# Mutating a nanobody against a RelE/ParE family toxin

The target is a type II toxin-antitoxin system RelE/ParE family toxin from Bacteroidota.

Target sequence: MKSGFNIIWSDEAKNNLLCIIDYFETNWNEKGLRNFFEKFEKTLQLISQNPQIFRLTNKRKNVRKCVFSKQTSIYYKFENNKVYLITLFDNRQNPKRLKILKVK

Starting nanobody, numbered sequentially along the chain: QVQLQESGGGLVQAGSSLRLACAATGSTGLIKSTGWYRQAPGKQRGMVAIIYLAGLTEYADSVKGRFTISRDNAKNTVYLQMNSLKPEDTATYYCHAVVFYSDVPYKGRYDYWGQGTQVTVSS

Predicted complex (target, then binder):
Amino acid sequence: MKSGFNIIWSDEAKNNLLCIIDYFETNWNEKGLRNFFEKFEKTLQLISQNPQIFRLTNKRKNVRKCVFSKQTSIYYKFENNKVYLITLFDNRQNPKRLKILKVK
Amino acid sequence: QVQLQESGGGLVQAGSSLRLACAATGSTGLIKSTGWYRQAPGKQRGMVAIIYLAGLTEYADSVKGRFTISRDNAKNTVYLQMNSLKPEDTATYYCHAVVFYSDVPYKGRYDYWGQGTQVTVSS
Repeated sequence: MKSGFNIIWSDEAKNNLLCIIDYFETNWNEKGLRNFFEKFEKTLQLISQNPQIFRLTNKRKNVRKCVFSKQTSIYYKFENNKVYLITLFDNRQNPKRLKILKVK
Repeated sequence: QVQLQESGGGLVQAGSSLRLACAATGSTGLIKSTGWYRQAPGKQRGMVAIIYLAGLTEYADSVKGRFTISRDNAKNTVYLQMNSLKPEDTATYYCHAVVFYSDVPYKGRYDYWGQGTQVTVSS
């Protein structure tokens, strides 16, 4: 059952996730990929249940930032019982491809 | 090496709901995605819904808002909740998984398909 905010993925966040998966696969790091997603799933559940838990990084756009790891941050906003995943910034991926949040 | 077992199909009236299940067994690899595809007679097999690791989902436009894909936290079972069924949803529904292996002898990325389960929606 889902008892929190519905998670809505932006196209950018979807692409970011696929790049992170590619990173682990290219390095043949199945254990790293498994550990990443186990933690990531729990983090999304936390955000879904308590979307105000992480601090605002952009007041004008109501964007919040979850520092997931040294390499990965999750940018999201929420309203009307929905959480919108805006982008997943991961510094191990090509930073030049990541047009994450214009305020960067 | 992954075996996919579908269940939950059947004959129902339009407007009804069904819940399909896809249980994966026999693998030590990482299941990257599990999805449902459907094929009606004379049609090409088409994507219905996919769930990836981390809970990312994708849906065909024709089922958005009516179907929900989810994963059991006990692992290796993916569900498709189909609400507000229409006659045009009638098809054989196939479970599909993409599995990544990093260890020999299976190193690589593999696609696996279930045998399919029939969903028939009458007017």

All structures and binding effects described here come from computed models of the complex, and none has been measured.

## Step 1: L53P and K107R

With L53P in CDR2 and K107R in CDR3, the nanobody is predicted to bind more tightly. The compact proline stays against target F37 but gives up the leucine's contact with target L33, while arginine lies against target W28 as lysine did. These contacts do not explain the gain, though proline may stiffen CDR2 in a useful shape. Both mutations enter the parent sequence, on which the next step builds.

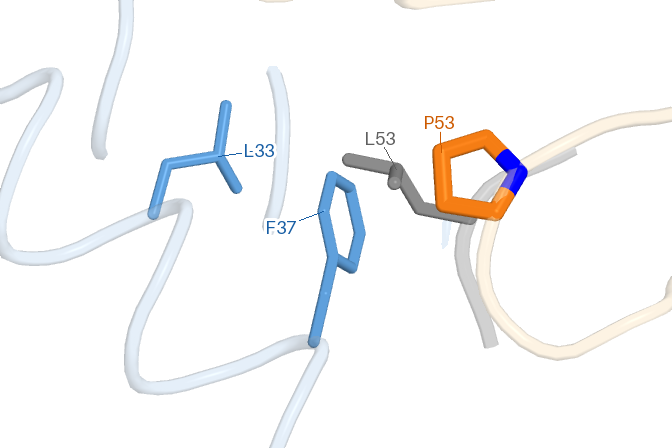
L53P beside target L33 and F37, with the old side chain in gray, the new one in orange and the target residues in blue. Here and below, any dashes link polar atoms that lie close in one sampled model; the text follows the consensus of the predictions, so the two can differ.

## Step 2: G29P and Y101F

G29P in CDR1 and Y101F in CDR3 weaken predicted binding, so the parent sequence stays. Binder G29 makes a backbone hydrogen bond with target R34, and binder Y101 only grazes target W28. The variant cannot be placed reliably, but proline may distort the backbone that supports this bond.

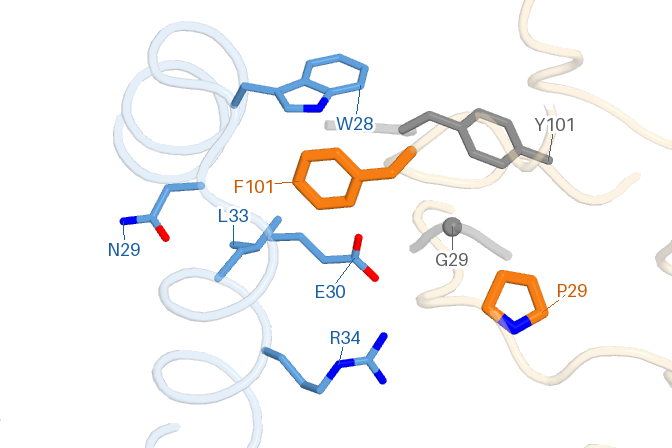
Y101F and G29P near target W28, E30 and R34.

## Step 3: L30F, P53I and L56H

Predicted binding is far weaker after L30F, P53I and L56H, and all are dropped. In the parent sequence, CDR1 L30 nestles against target E30, L33, R34 and F37 on a helix. In CDR2, P53 also meets target F37, and L56 covers target W9, K14 and L17. The new arrangement is uncertain, but larger side chains could crowd the helix, and histidine may be too polar to replace leucine.

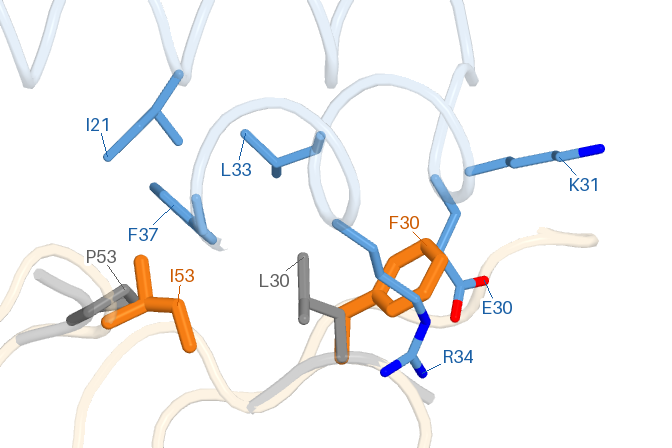
L30F and P53I laid onto the parent pose, near target L33, R34 and F37.

## Step 4: L30V, L56I and R107H

The variant carrying L30V, L56I and R107H is predicted to bind more weakly and is set aside. No dependable model shows its contacts. Valine and isoleucine remain hydrophobic but branch closer to the backbone, so they may fit the leucine sites poorly. Histidine may also lack arginine's reach toward target W28.

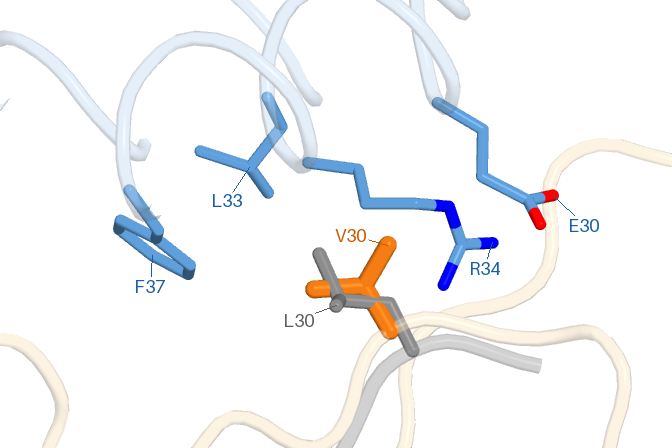
L30V beside target E30, L33, R34 and F37.

## Step 5: Y101R and S102G

Y101R and S102G in CDR3 make predicted binding far stronger, and both join the parent sequence. The serine's hydrogen bond to target E30 gives way to a backbone bond from glycine, whose flexibility may help the loop settle against the carboxylate. Binder R101 only brushes target W28, as tyrosine did, along with target E30, though its positive charge may suit that acid. Either mutation could be responsible.

Elsewhere, binder K32 picks up target I21. The gain comes even though binder D103 approaches the like charge of target E30 and binder R109 loses its salt bridge to target E25.

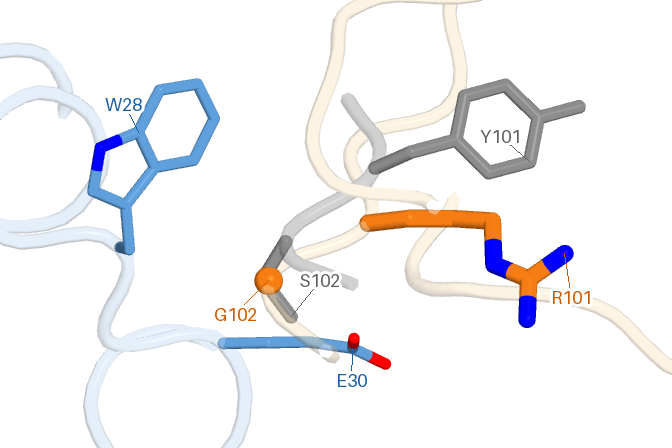
S102G and Y101R beside target W28 and E30.

## Step 6: L56S and F100I

L56S with F100I gives much weaker predicted binding, and neither is kept. The ring of binder F100 normally spreads across target E25, W28, N29 and E30, a surface isoleucine would probably cover less well. Serine, meanwhile, removes the nonpolar bulk facing target W9 and L17. Lost packing is plausible, although the variant's placement is unresolved.

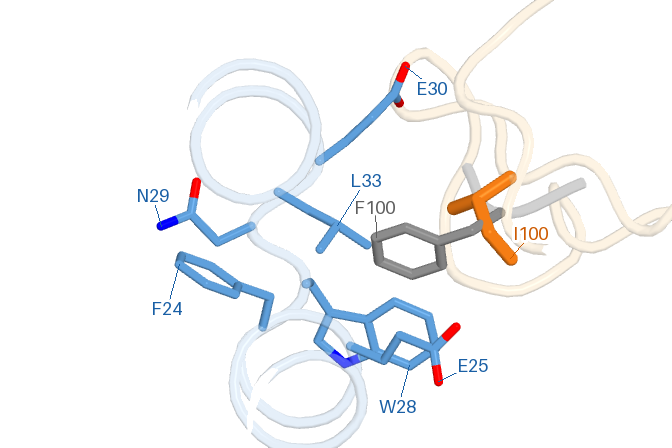
F100I laid onto the parent pose, near target E25, W28, N29 and E30.

## Step 7: T28S, K32I and A54T

After T28S, K32I and A54T, the nanobody is predicted to bind more tightly, and this becomes the parent sequence. In CDR2, alanine reached only target F40, whereas threonine also meets target W9, L17 and F37, apparently filling a hydrophobic hollow better. In CDR1, isoleucine trades the lysine's contact with target I21 and salt bridge to target E25 for packing against target F37.

Binder R109 regains its bridge to target E25, while framework R71 loses one to target E41. Binder position 28 makes no consistent contact before or after. Better nonpolar packing is the likely explanation, but the mutations' shares cannot be separated.

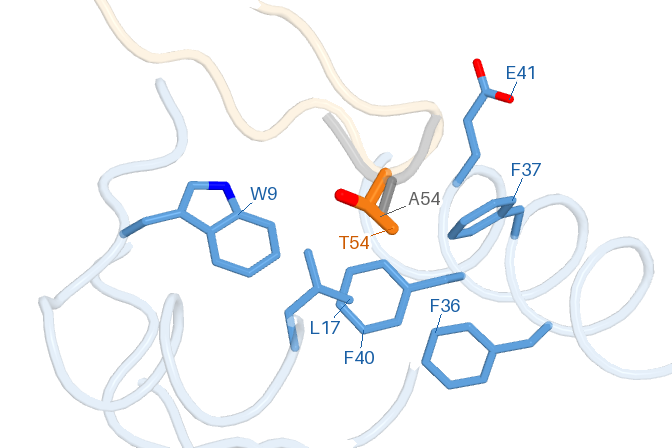
A54T among target W9, L17, F37 and F40.

## Step 8: G29Q, G102F and R109T

Combining G29Q, G102F and R109T sharply weakens predicted binding, leaving the parent sequence unchanged. The model is too uncertain to read. Threonine cannot reproduce the salt bridge to target E25, and replacing the glycines adds bulk near target E30, possibly disturbing its backbone bond with binder G102.

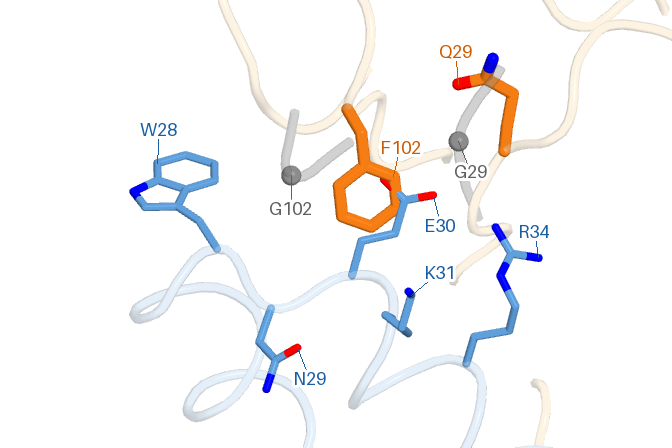
G102F and G29Q laid onto the parent pose, near target W28, E30 and R34.

## Step 9: I32P, Y52H and G108F

I32P, Y52H and G108F yield a nanobody predicted to bind far more weakly, so they are discarded. Binder I32 and Y52 rest against target F37 and L18 respectively, and binder G108 skims target W28. With no trustworthy pose, we can only suppose that proline distorts CDR1, histidine suits the leucine less well, or phenylalanine crowds CDR3.

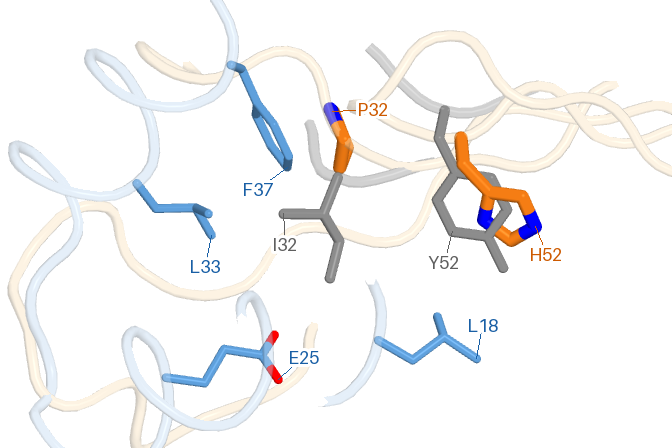
Y52H and I32P laid onto the parent pose, near target L18, E25, L33 and F37.

## Step 10: L30R and P53A

With L30R and P53A, predicted binding is much weaker, and the parent sequence stands. Both original residues touch target F37. Arginine would bring charge to that nonpolar contact, and alanine would release proline's constraint on the loop, but the complex is too poorly defined to confirm either effect.

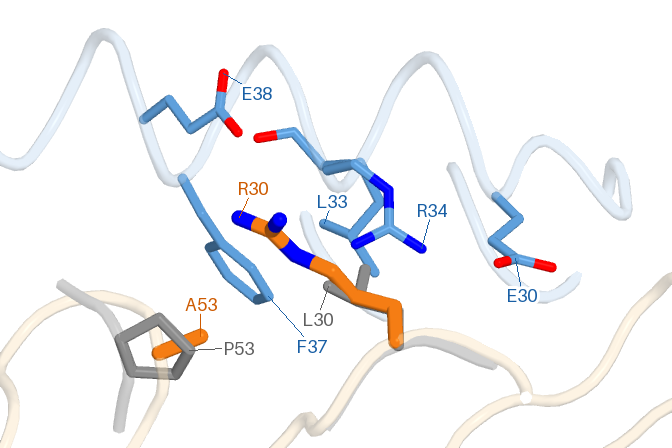
L30R and P53A laid onto the parent pose, near target L33, R34 and F37.

## Step 11: I31V, Y52L and G102L

I31V, Y52L and G102L greatly weaken predicted binding and are not retained. Binder L102 presses against target E30 without glycine's backbone hydrogen bond. Binder L52 loses the tyrosine's contact with target L18 and just reaches target L17, while binder V31 gives up a glancing contact with target F37.

The whole nanobody shifts, bringing framework Y37 against target V103 and binder R109 against target I100, where it also bonds to the backbone. These new contacts apparently do not repay the losses.

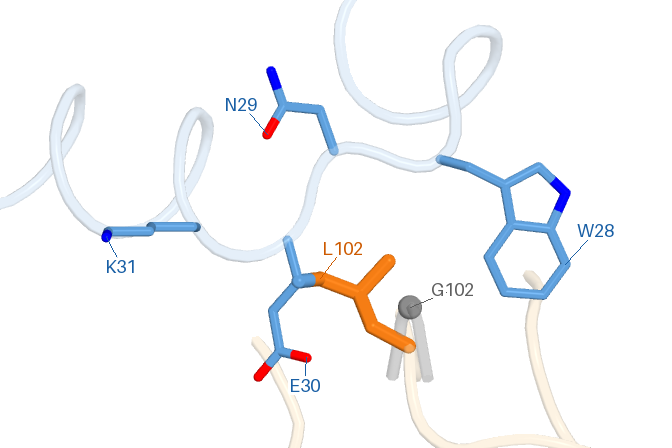
G102L beside target W28, N29, E30 and K31.

## Step 12: L30A, L56F and G108L

The L30A, L56F and G108L variant is predicted to bind far more weakly and goes no further. Its orientation is unclear. Alanine would remove most of the side chain lying along the target helix, while phenylalanine could be too bulky beside target W9, and leucine too bulky beside target W28.

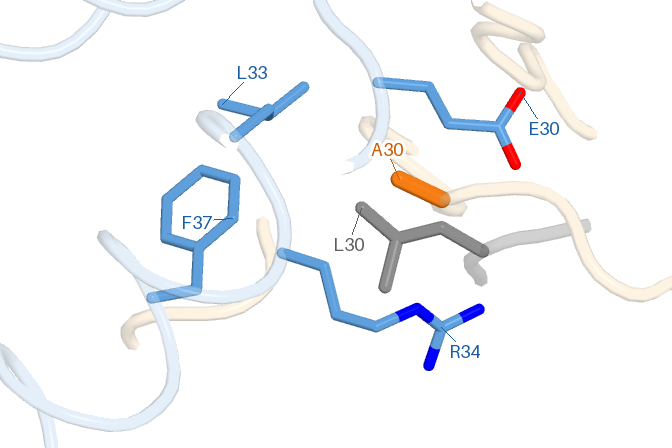
L30A beside target E30, L33, R34 and F37.

## Step 13: L30S and I32Y

Predicted binding falls steeply with L30S and I32Y, so neither is carried forward. Both replace aliphatic side chains that meet target F37. Serine is probably too small and polar, and tyrosine may be too large, though no reliable structure emerges to show this.

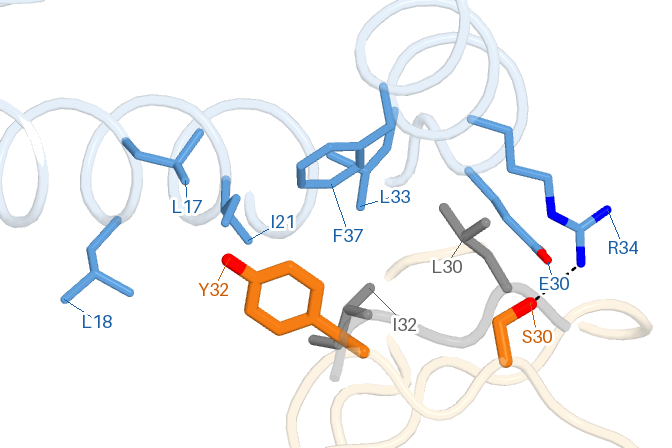
I32Y and L30S near target I21, L33, R34 and F37.

## Step 14: T54V and R107Y

T54V and R107Y leave predicted binding weaker, and the parent sequence is retained. Valine keeps target W9, F37 and F40 but loses target L17, instead contacting target E41 and making a backbone hydrogen bond with it. Tyrosine lies against target W28 as arginine did. The cost may come from the altered fit in the hollow, or from losing a cation beside the tryptophan ring.

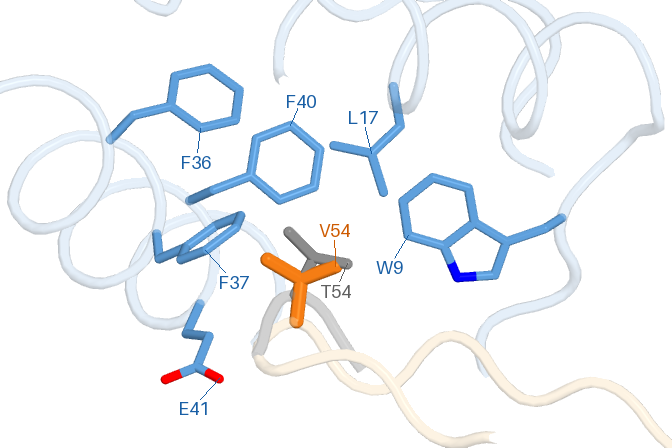
T54V among target W9, L17, F37, F40 and E41.

## Step 15: F100Y and R107G

With F100Y and R107G, the nanobody is predicted to bind more weakly, and both are dropped. Tyrosine keeps most of the ring's contacts, loses target N29 and adds a hydrogen bond to the backbone of target E25. Binder I32 also gains target I21. Glycine, however, hardly reaches target W28, and losing the arginine's packing there may outweigh these additions.

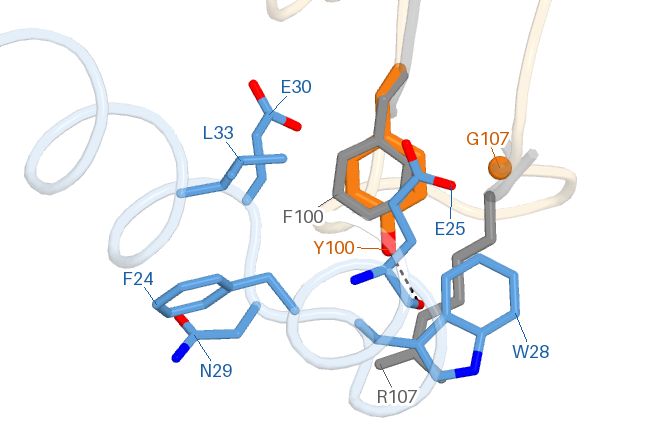
F100Y and R107G near target E25, W28, N29 and E30.

## Step 16: L30Y and R101Y

Pairing L30Y with the reversion R101Y makes predicted binding far weaker, and the pair is rejected. Each tyrosine meets the same target residues as the side chain it replaces, and binder I32 adds target L33, so the contacts do not explain the loss. A poorer fit on the helix or less positive charge near target E30 could contribute.

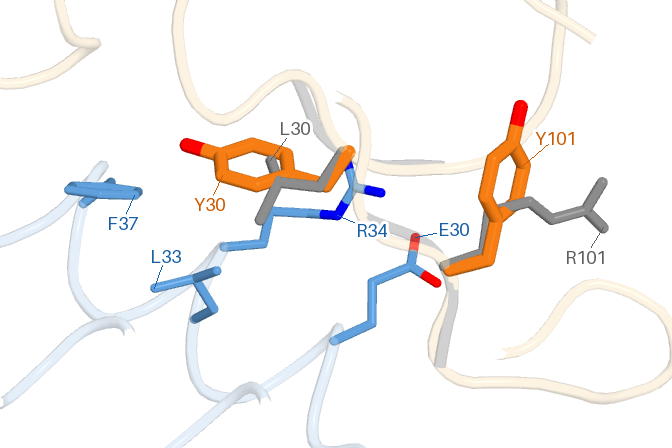
L30Y and R101Y with target E30, L33, R34 and F37.

## Step 17: G55Y and R109W

G55Y and R109W give much weaker predicted binding, so the parent sequence holds. Tryptophan cannot form arginine's salt bridge to target E25, and tyrosine puts a large ring where CDR2 passes close to target W9. The pose is uncertain, and since step 5 improved while losing that bridge, its absence may not be the whole cause.

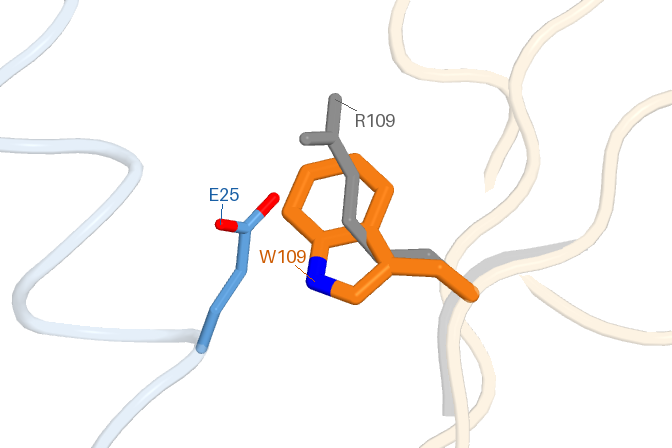
R109W beside target E25.

## Step 18: L30E and T54W

After L30E and T54W, predicted binding is far weaker, and neither is adopted. The new glutamate forms a salt bridge with target R34, but places a charge beside nonpolar target L33 and F37. Tryptophan keeps the threonine's partners and reaches target I21, and framework R71 again pairs with target E41. However, binder Y52 loses target L18 and binder L56 loses target L17, suggesting that the large ring props its neighbors away from the surface.

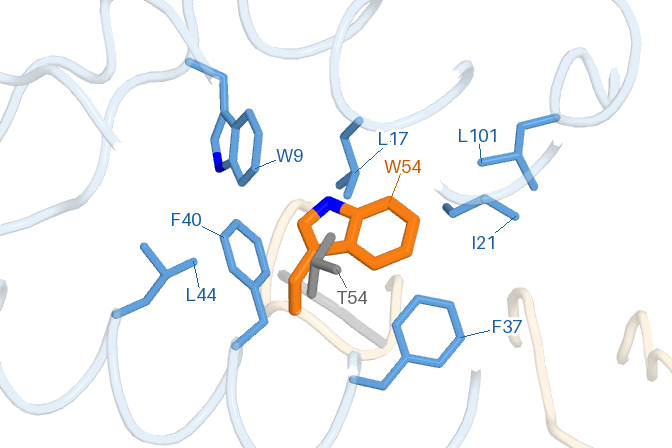
T54W among target W9, L17, I21, F37 and F40.

## The final design

The best design is the parent sequence established in step 7, carrying T28S, K32I, L53P, A54T, Y101R, S102G and K107R. It is predicted to bind far more tightly than the starting nanobody, with moderate confidence in the modelled interface.

Final sequence: QVQLQESGGGLVQAGSSLRLACAATGSSGLIISTGWYRQAPGKQRGMVAIIYPTGLTEYADSVKGRFTISRDNAKNTVYLQMNSLKPEDTATYYCHAVVFRGDVPYRGRYDYWGQGTQVTVSS

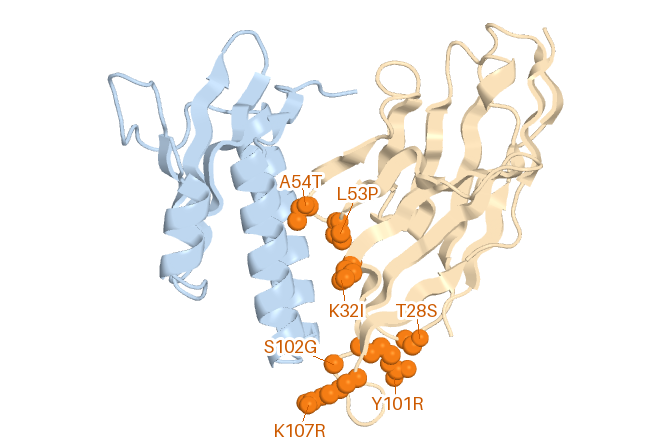
The final complex, with the target in pale blue, the binder in pale orange and side chains that differ from the start as orange spheres.

## What this target wants from a binder

Because every step combines mutations, preferences at single positions are inferences. The predictions favor close nonpolar packing around target F37 from binder L30, I32 and P53. Every variant replacing binder L30 fares worse, whether the substitute is smaller, aromatic or charged. In CDR2, they favor a modest threonine at 54 among target W9, L17, F37 and F40, flanked by an aromatic Y52 against target L18 and an aliphatic L56 against target W9, K14 and L17.

In CDR3, the predictions favor F100 across target E25 to E30, arginine at 101, and glycine at 102 for a backbone bond to target E30. They also favor the long cationic side chains of binder R107 against target W28 and binder R109 opposite target E25. Framework N73 adds a hydrogen bond to target E41, though no step tests it.

The models argue against replacing the binder's interface leucines, putting a large ring at its position 54, or adding bulk at its loop glycines 29, 55, 102 and 108. They give little reason to trade snug packing for an extra hydrogen bond or salt bridge.